# Side-chain replacements in a nanobody modelled against a PDZ domain-containing protein

The target was a PDZ domain-containing protein from *Methylacidiphilum kamchatkense*, possibly a single domain of it: MTVTGDLQNVFGGLHVVDLDPTLRSRLSLSPKATGIYLVDVEGGYPAFDLLYPGDVIEEIRRPGSAPIKIHSVAEFLQLINQIPATESVAVFLQRGNNQMFVLLKP

The starting binder was a 116-residue nanobody (VHH): EVQLVESGGGQVETGGSLRLSCQASGSLDNIFVAAWFRQRPGKEREFVATIDMLLDSTTYGSSVKGRFTISRDNAKSTVYLQMNSLKPEDTAVYYCYALQRTSPSWGQGTQVTVSS

Modelled complex:
């Protein structure tokens, strides 16, 4: 379980884990589905009340950039460590059967 | 669509205990994760606890860890929040959240007031 609580950007306060075959099956995702599973979000961080336990984060989109698909927690951490504290980032996620974009603002 | 009804809120003195209940209108087997959130007066809503049915795990917000326990009773289709060693800063409206395959659901909230 990975915690992002020390980050100074919009992704602080997340507890995430990798998808595995069991989790994909129980979420009714394709066996090839990519993304990371959100266990919880701490209060007092920008993602709170926008991302929820049980969300699957599939893509992020930085201003002026193409969407980036997330394949693992390790990839996610490398990417978000480069994001400035002042930057807003859109997240594409699945919540139950619904897919949506959520804008995270500092 | 699952409906969630919270109960068990009320007024209690500092150091006291309360148990909140969140009863679901259907089986908990269809729920991926349940959680408690709260909104303190003048504050934004905050995370309290989760029980994740897919990972078979629980997590807690830092301000309540060690004092609160989330649990479930599948036979009663109910998720609980046991709150011990209550403090005035625990005064809030507590909301139950559940995510199932079709959509998330929220309860209407139950008031907890912790007096000095």
């Amino acid at each position: 379980m990975t915690v992002t609580g020390d980050l100074q950007n919009v992704f602080g306060g997340l507890h995430v884990v990798d998808l595995d075959p069991t989790l994909r099956s129980r979420l009714s995702l394709s066996p090839k589905a990519t993304g990371i599973y959100l266990v919880d979000v701490e209060g007092g961080y920008p993602a709170f009340d926008l991302l929820y336990p049980g969300d699957v984060i599939e893509e992020i989109r930085r201003p002026g950039s193409a969407p980036i698909k997330i394949h693992s927690v390790a990839e996610f951490l490398q990417l978000i460590n480069q994001i400035p504290a002042t930057e807003s980032v859109a997240v594409f996620l699945q919540r139950g059967n619904n897919q949506m974009f959520v804008l995270l603002k500092p | 669509e699952v409906q969630l009804v919270e109960s068990g809120g009320g007024q209690v003195e500092t150091g006291g205990s309360l148990r909140l209940s969140c009863q679901a209108s259907g089986s908990l087997d269809n729920i991926f994760v349940a959680a408690w959130f709260r909104q303190r007066p003048g504050k934004e809503r905050e995370f309290v606890a989760t029980i994740d049915m897919l990972l078979d795990s629980t997590t807690y917000g830092s301000s309540v860890k060690g004092r609160f326990t989330i649990s479930r009773d599948n036979a009663k289709s109910t998720v609980y929040l046991q709150m011990n060693s209550l403090k005035p800063e625990d005064t809030a409206v507590y909301y139950c959240y559940a995510l199932q395959r079709t959509s998330p659901s929220w309860g209407q909230g139950t008031q907890v007031t912790v007096s000095s």

Numbering is sequential along each chain and follows no antibody scheme. All structures, and all gains or losses in binding, were computed rather than measured.

The site spanned a target helix bearing Leu23, Arg26 and Leu27, strands bearing Tyr37 and Asp40, a patch formed by Phe48, Tyr52 and Pro53, and the turn from Arg95 to Asn98. The binder's CDR1 and CDR2 met the helix, its framework aromatics covered the patch, and CDR3 lay along the turn. Each variant was made from and compared with the reference, the best design up to that point.

## CDR1 and CDR2 at the target helix

With Phe32Trp/Leu54Phe in the binder, predicted binding was much weaker. Phe32 had rested on target Leu27, while Leu54 had nestled among target Leu23, Arg26, Leu27 and Tyr37, its backbone hydrogen-bonded to Arg26. The variant had no reliable pose, so new contacts could not be read. Two larger rings may have crowded the helix.

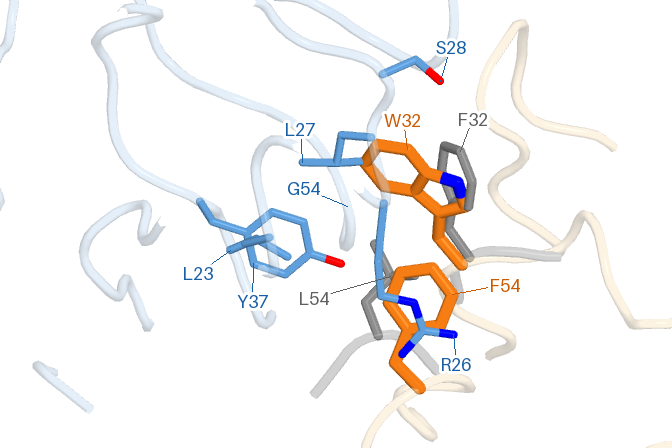
Phe32Trp/Leu54Phe laid onto the reference pose near target Leu23, Arg26, Leu27 and Tyr37, with old side chains gray, new ones orange and target residues blue. These views use one predicted model apiece and draw its polar contacts as dashes; the text follows the consensus of the predictions, so the two can differ.

Leu55Met/Pro104Ala sharply lowered predicted affinity. Binder Leu55 had packed against target Leu23 and Tyr37, and Pro104 against target Arg95. No dependable complex emerged. Both replacements add flexibility, which could make binding more costly.

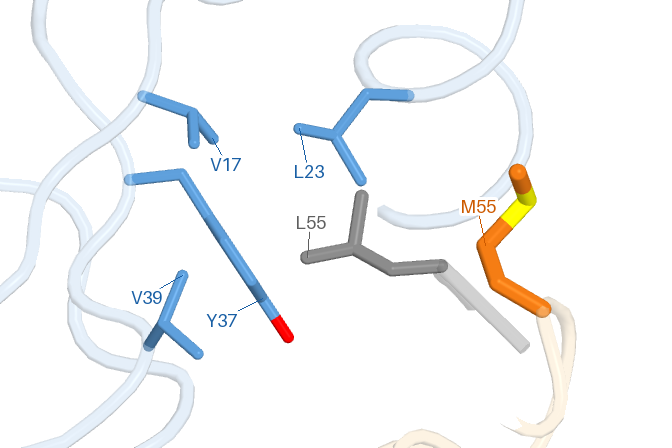
Leu55Met overlaid on the reference pose beside target Val17, Leu23 and Tyr37.

Phe32Ile/Asp52Arg was computed to be highly unfavorable. Binder Asp52 had hydrogen-bonded to target Tyr37, and the variant could not be placed with confidence. A long, positive arginine is a poor substitute for a short hydrogen-bond acceptor, although losing the ring against target Leu27 may also have mattered.

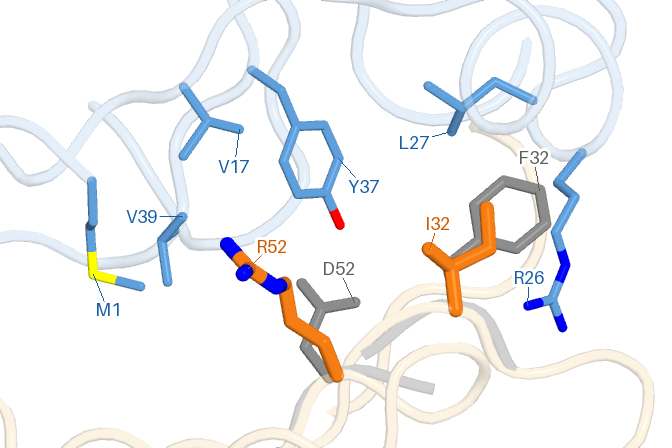
Phe32Ile/Asp52Arg superposed on the reference pose near target Arg26, Leu27 and Tyr37.

## CDR3 along the target turn

Computed binding went down steeply with Leu99Gln/Arg101Asp. Binder Leu99 had covered target Gly54 and Arg95. Arg101 had hydrogen-bonded to target Ser28, and had both leaned on Asn97 and paired with its backbone. The new pose was uncertain, perhaps because a hydrophobic contact turned polar, or because aspartate lacks arginine's reach and donor groups.

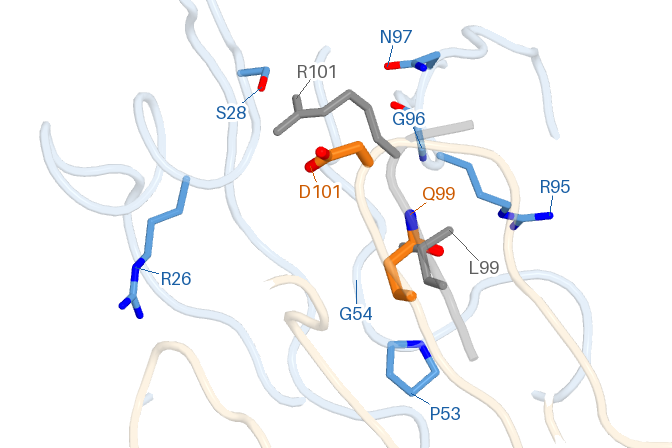
Leu99Gln/Arg101Asp with target Ser28, Gly54, Arg95 and Asn97.

The predicted effect of Pro104Phe alone was strongly negative. Proline had lain against target Arg95, and the variant found no convincing binding mode. The phenyl ring may have been too large, or CDR3 may have needed proline's constraint on its backbone.

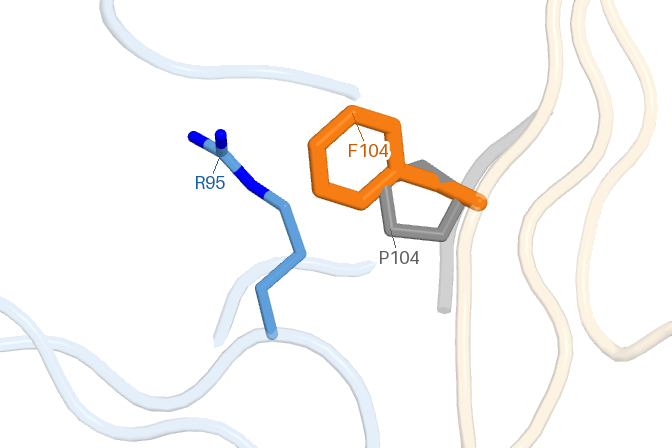
Pro104Phe next to target Arg95.

## Contacts around the perimeter

Phe32Leu caused a large fall in predicted affinity and left the pose unresolved. Leucine kept the position hydrophobic, so the result suggested that the size or flat shape of the ring mattered against target Leu27.

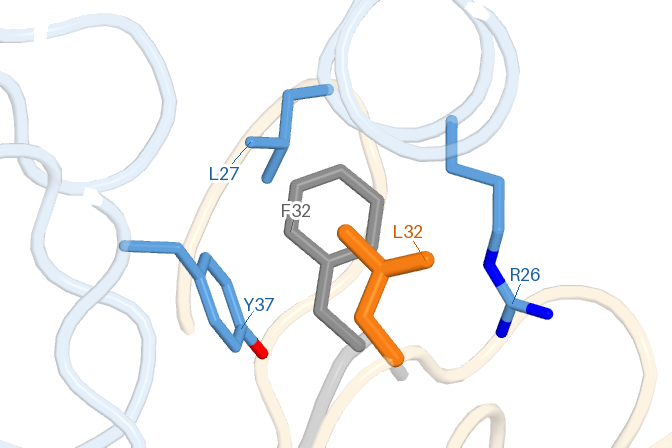
Phe32Leu near target Arg26, Leu27 and Tyr37.

Predicted binding was far weaker for Thr59Met/Tyr97Ser. Binder Thr59 had hydrogen-bonded to target Asp40, and binder Tyr97 had packed against target Tyr52. No trustworthy pose remained. Methionine has no hydroxyl and serine no ring, so either loss could have been responsible.

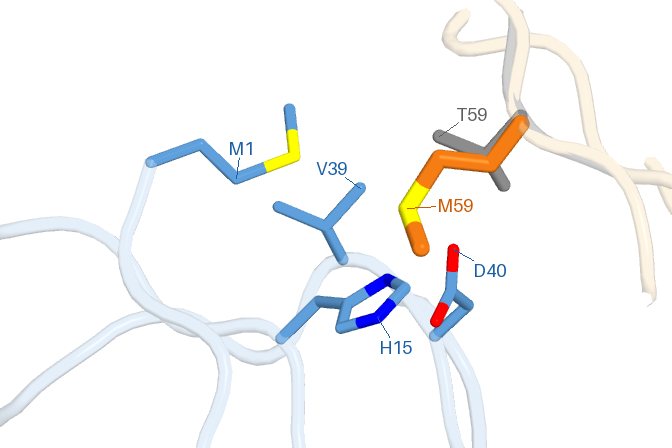
Thr59Met placed on the reference pose near target His15, Val39 and Asp40.

Thr59Tyr/Tyr97Glu was likewise computed to be very unfavorable, again without a settled pose. Tyrosine retained a hydroxyl but probably held it too far out for target Asp40, while glutamate put a charge where a ring had met target Tyr52.

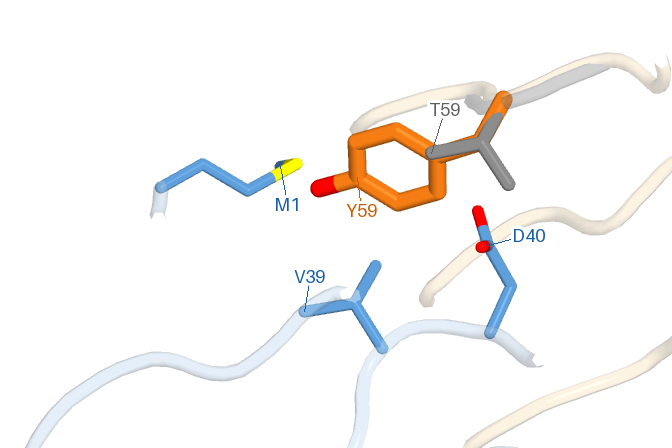
Thr59Tyr overlaid on the reference pose by target Val39 and Asp40.

Arg101Gln/Ser103Ile had a large negative predicted effect. Binder Ser103 had made no lasting contact, and the variant's position on the target was doubtful. The shorter, neutral glutamine may have missed target Ser28, though isoleucine could also have distorted the loop.

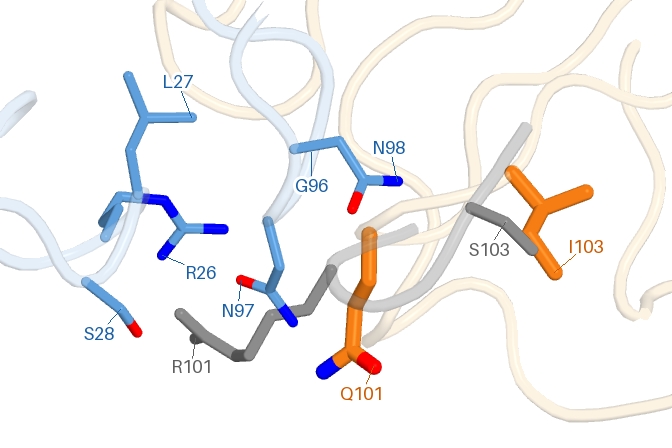
Arg101Gln/Ser103Ile with target Ser28, Asn97 and Asn98.

## The surroundings of target Arg26 and Leu27

Predicted affinity rose with Met53Phe/Asp56Glu, which became the reference. Binder Phe53 kept methionine's backbone hydrogen bond to target Arg26. Asp56 had made no steady contact, whereas Glu56 just reached Arg26, and binder Pro104 lost its contact with target Arg95. The longer acid may have brought its charge closer to Arg26, but neither replacement was tested alone.

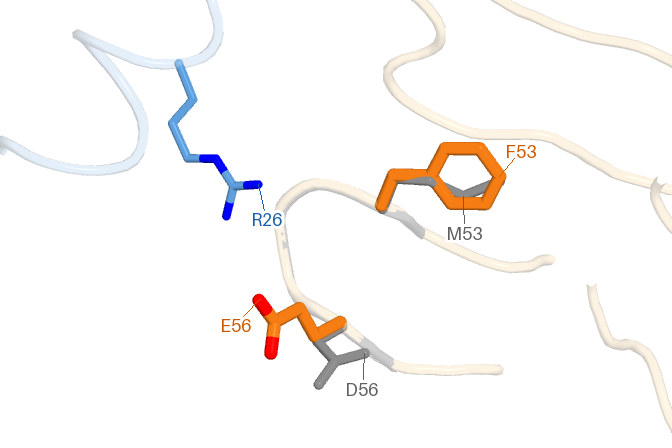
Met53Phe/Asp56Glu beside target Arg26.

Phe53Leu/Leu99Val drove computed binding far down and gave no credible pose. Binder Phe53 had bonded to target Arg26 through its backbone, which leucine could in principle also do. The shorter valine may have fallen short of target Gly54 and Arg95, though the two effects could not be separated.

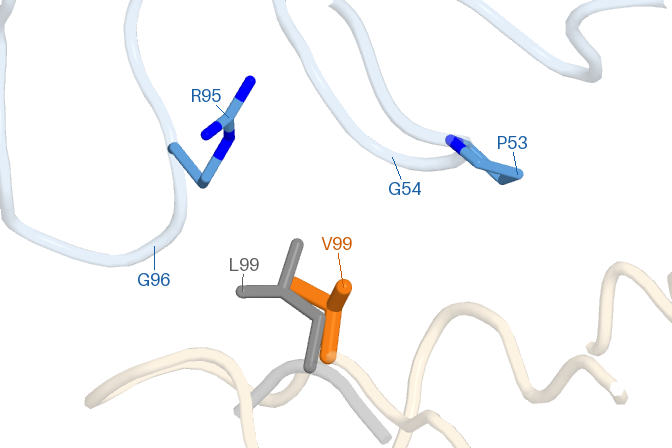
Leu99Val near target Gly54 and Arg95.

For Phe32Ala/Val33Leu, predicted binding was much weaker. The original binder residues had contacted target Leu27 and Pro53, respectively, and the variant lacked a well-defined pose. Alanine removed the ring, and leucine may have been too long for the space beside Pro53.

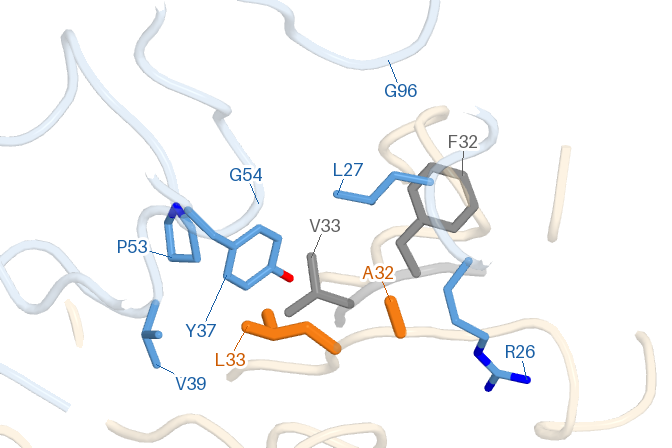
Phe32Ala/Val33Leu with target Leu27, Tyr37 and Pro53.

Phe32Tyr/Gln100Thr was computed to be favorable and was carried forward. Binder Tyr32 preserved the packing on target Leu27 and added a hydrogen bond to its backbone. Thr100, like the glutamine, only grazed target Gly96. Elsewhere, binder Pro104 regained target Arg95, and Arg101 stopped packing against target Asn97. The added hydroxyl was a plausible source of the gain, but it was not isolated, and its bond was absent from later models.

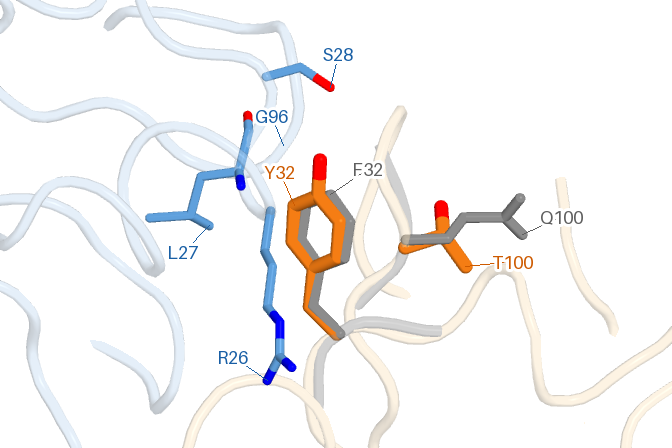
Phe32Tyr/Gln100Thr near target Leu27, Ser28 and Gly96.

## The central face and its flanking loops

Predicted affinity fell heavily with Tyr97Asp/Thr102Glu. Binder Tyr97 had lain against target Tyr52, and Thr102 had made backbone hydrogen bonds with target Asn97 and Asn98. The complex could not be modelled reliably. Aspartate removed the aromatic contact, while glutamate may have favored the extended backbone less than threonine did.

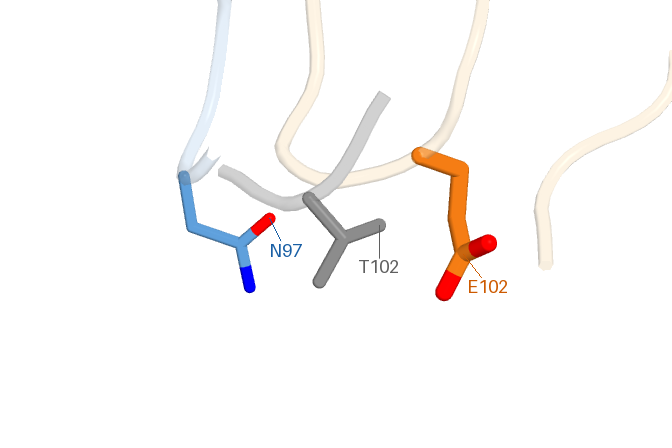
Thr102Glu superposed on the reference pose beside target Asn97.

The predicted effect of Ala35Tyr/Phe53Leu was strongly negative, with no clear pose. Binder Ala35 had made no steady contact and Phe53 only brushed target Arg26, so lost contacts explained little. Tyrosine may not have fitted between the proteins, although Phe53Leu had also been present in an earlier unfavorable variant.

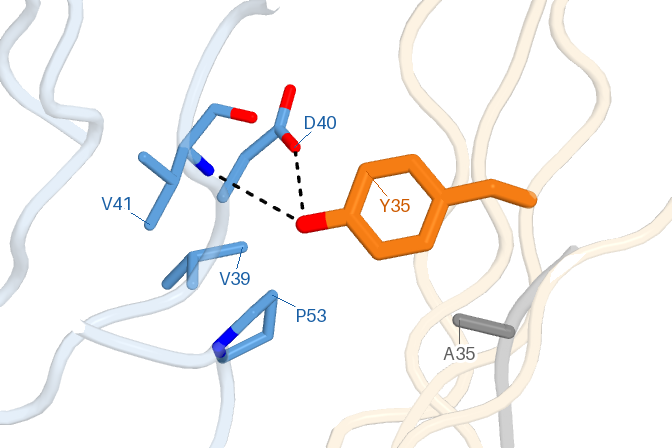
Ala35Tyr facing target Val39, Asp40, Val41 and Pro53.

Ala34Val strengthened predicted binding and joined the reference. Neither residue made steady contact with the target, so the interface did not explain the gain. This position usually points into the nanobody core, where valine may have filled space and steadied CDR1.

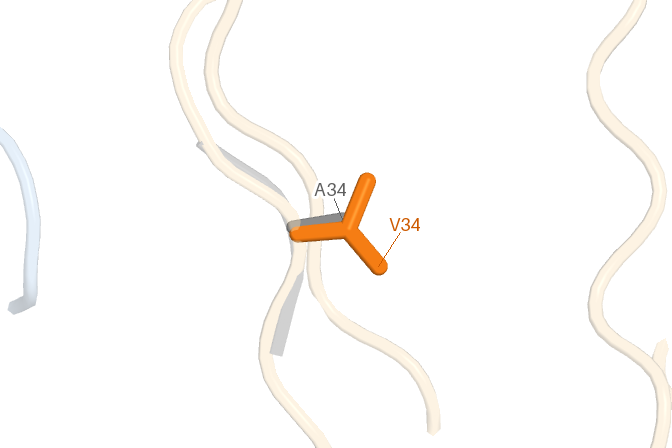
Ala34Val, with no target residue close enough to be drawn.

With Tyr32Leu/Val34Ala, computed binding went down greatly. Binder Leu32 only skimmed target Leu27, on which tyrosine had packed, and position 34 stayed out of contact. Binder Arg101 gained a hydrogen bond to the backbone of target Arg26, while Thr102 lost its backbone pairing with target Asn97. The variant both undid the previous gain and removed the ring, so each probably contributed.

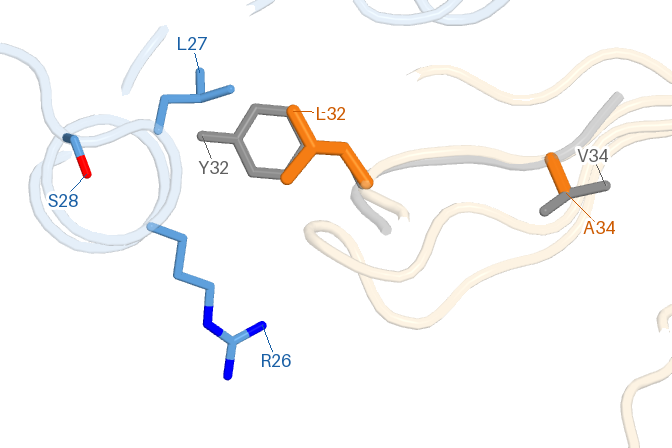
Tyr32Leu/Val34Ala near target Arg26, Leu27 and Ser28.

Val33Ile weakened predicted binding. Both side chains packed against target Pro53, so no lost contact accounted for the decline. The extra carbon may have been too much for a snug site.

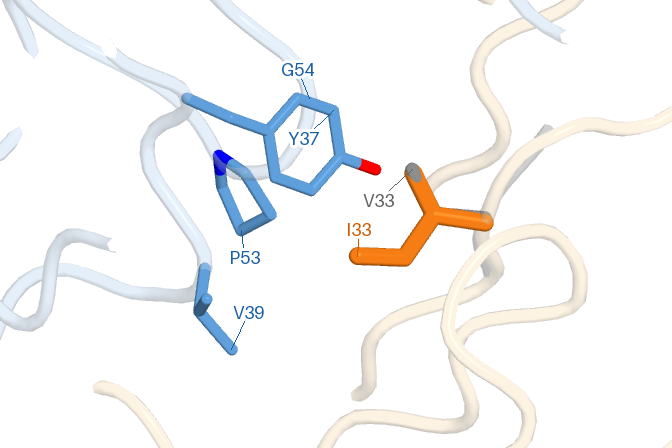
Val33Ile with target Tyr37, Val39 and Pro53.

Leu55Phe was computed to be highly unfavorable and yielded no reliable pose. Binder Leu55 had sat among target Val17, Leu23 and Tyr37. Together with the earlier methionine variant, this suggested a pocket that selects for leucine's shape as well as its hydrophobicity.

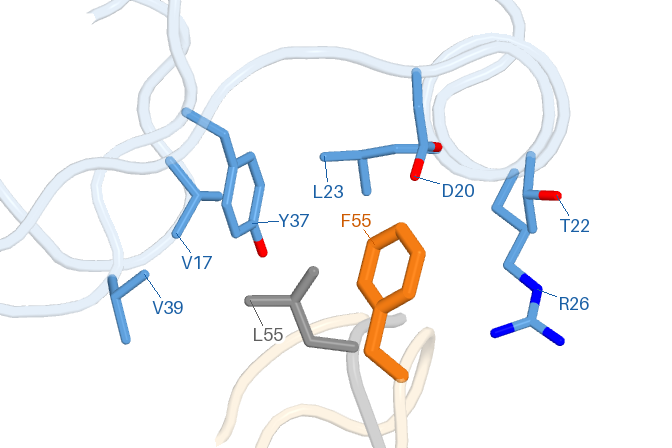
Leu55Phe laid onto the reference pose among target Val17, Leu23 and Tyr37.

## The complete interface

The best design carried Phe32Tyr/Ala34Val/Met53Phe/Asp56Glu/Gln100Thr: EVQLVESGGGQVETGGSLRLSCQASGSLDNIYVVAWFRQRPGKEREFVATIDFLLESTTYGSSVKGRFTISRDNAKSTVYLQMNSLKPEDTAVYYCYALTRTSPSWGQGTQVTVSS

Its predicted binding was far stronger than that of the starting nanobody. Its interface was modelled with confidence and included a salt bridge between binder Glu56 and target Arg26.

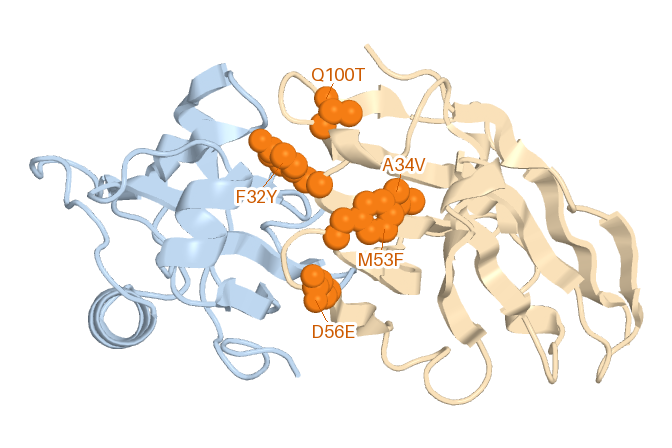
The final complex, with the target pale blue, the binder pale orange and side chains that differ from the start shown as orange spheres.

The predictions favored an aromatic ring at binder position 32 against target Leu27, a compact valine at 33 against target Pro53, and leucine at 55 in the pocket of target Val17, Leu23 and Tyr37. Valine at 34 helped without touching the target, and proline was preferred to phenylalanine at 104.

Other preferences rested on paired replacements or modelled contacts and were less certain. The best model kept binder Leu54 against the helix, Tyr97 and the framework residues Phe37 and Trp106 on the patch around target Tyr52, and Leu99 over target Gly54 and Arg95. Its polar contacts joined binder Asp52 to target Tyr37, Glu56 to target Arg26, Thr59 to target Asp40 and Arg101 to target Ser28, while the CDR3 backbone paired with target Asn97.

The predictions argued against extra bulk at binder positions 33 and 55 and against losing the ring at 32. More tentatively, they disfavored polar replacements at 97 and 99 and the loss of the hydrogen-bonding side chains at 52, 59 and 101.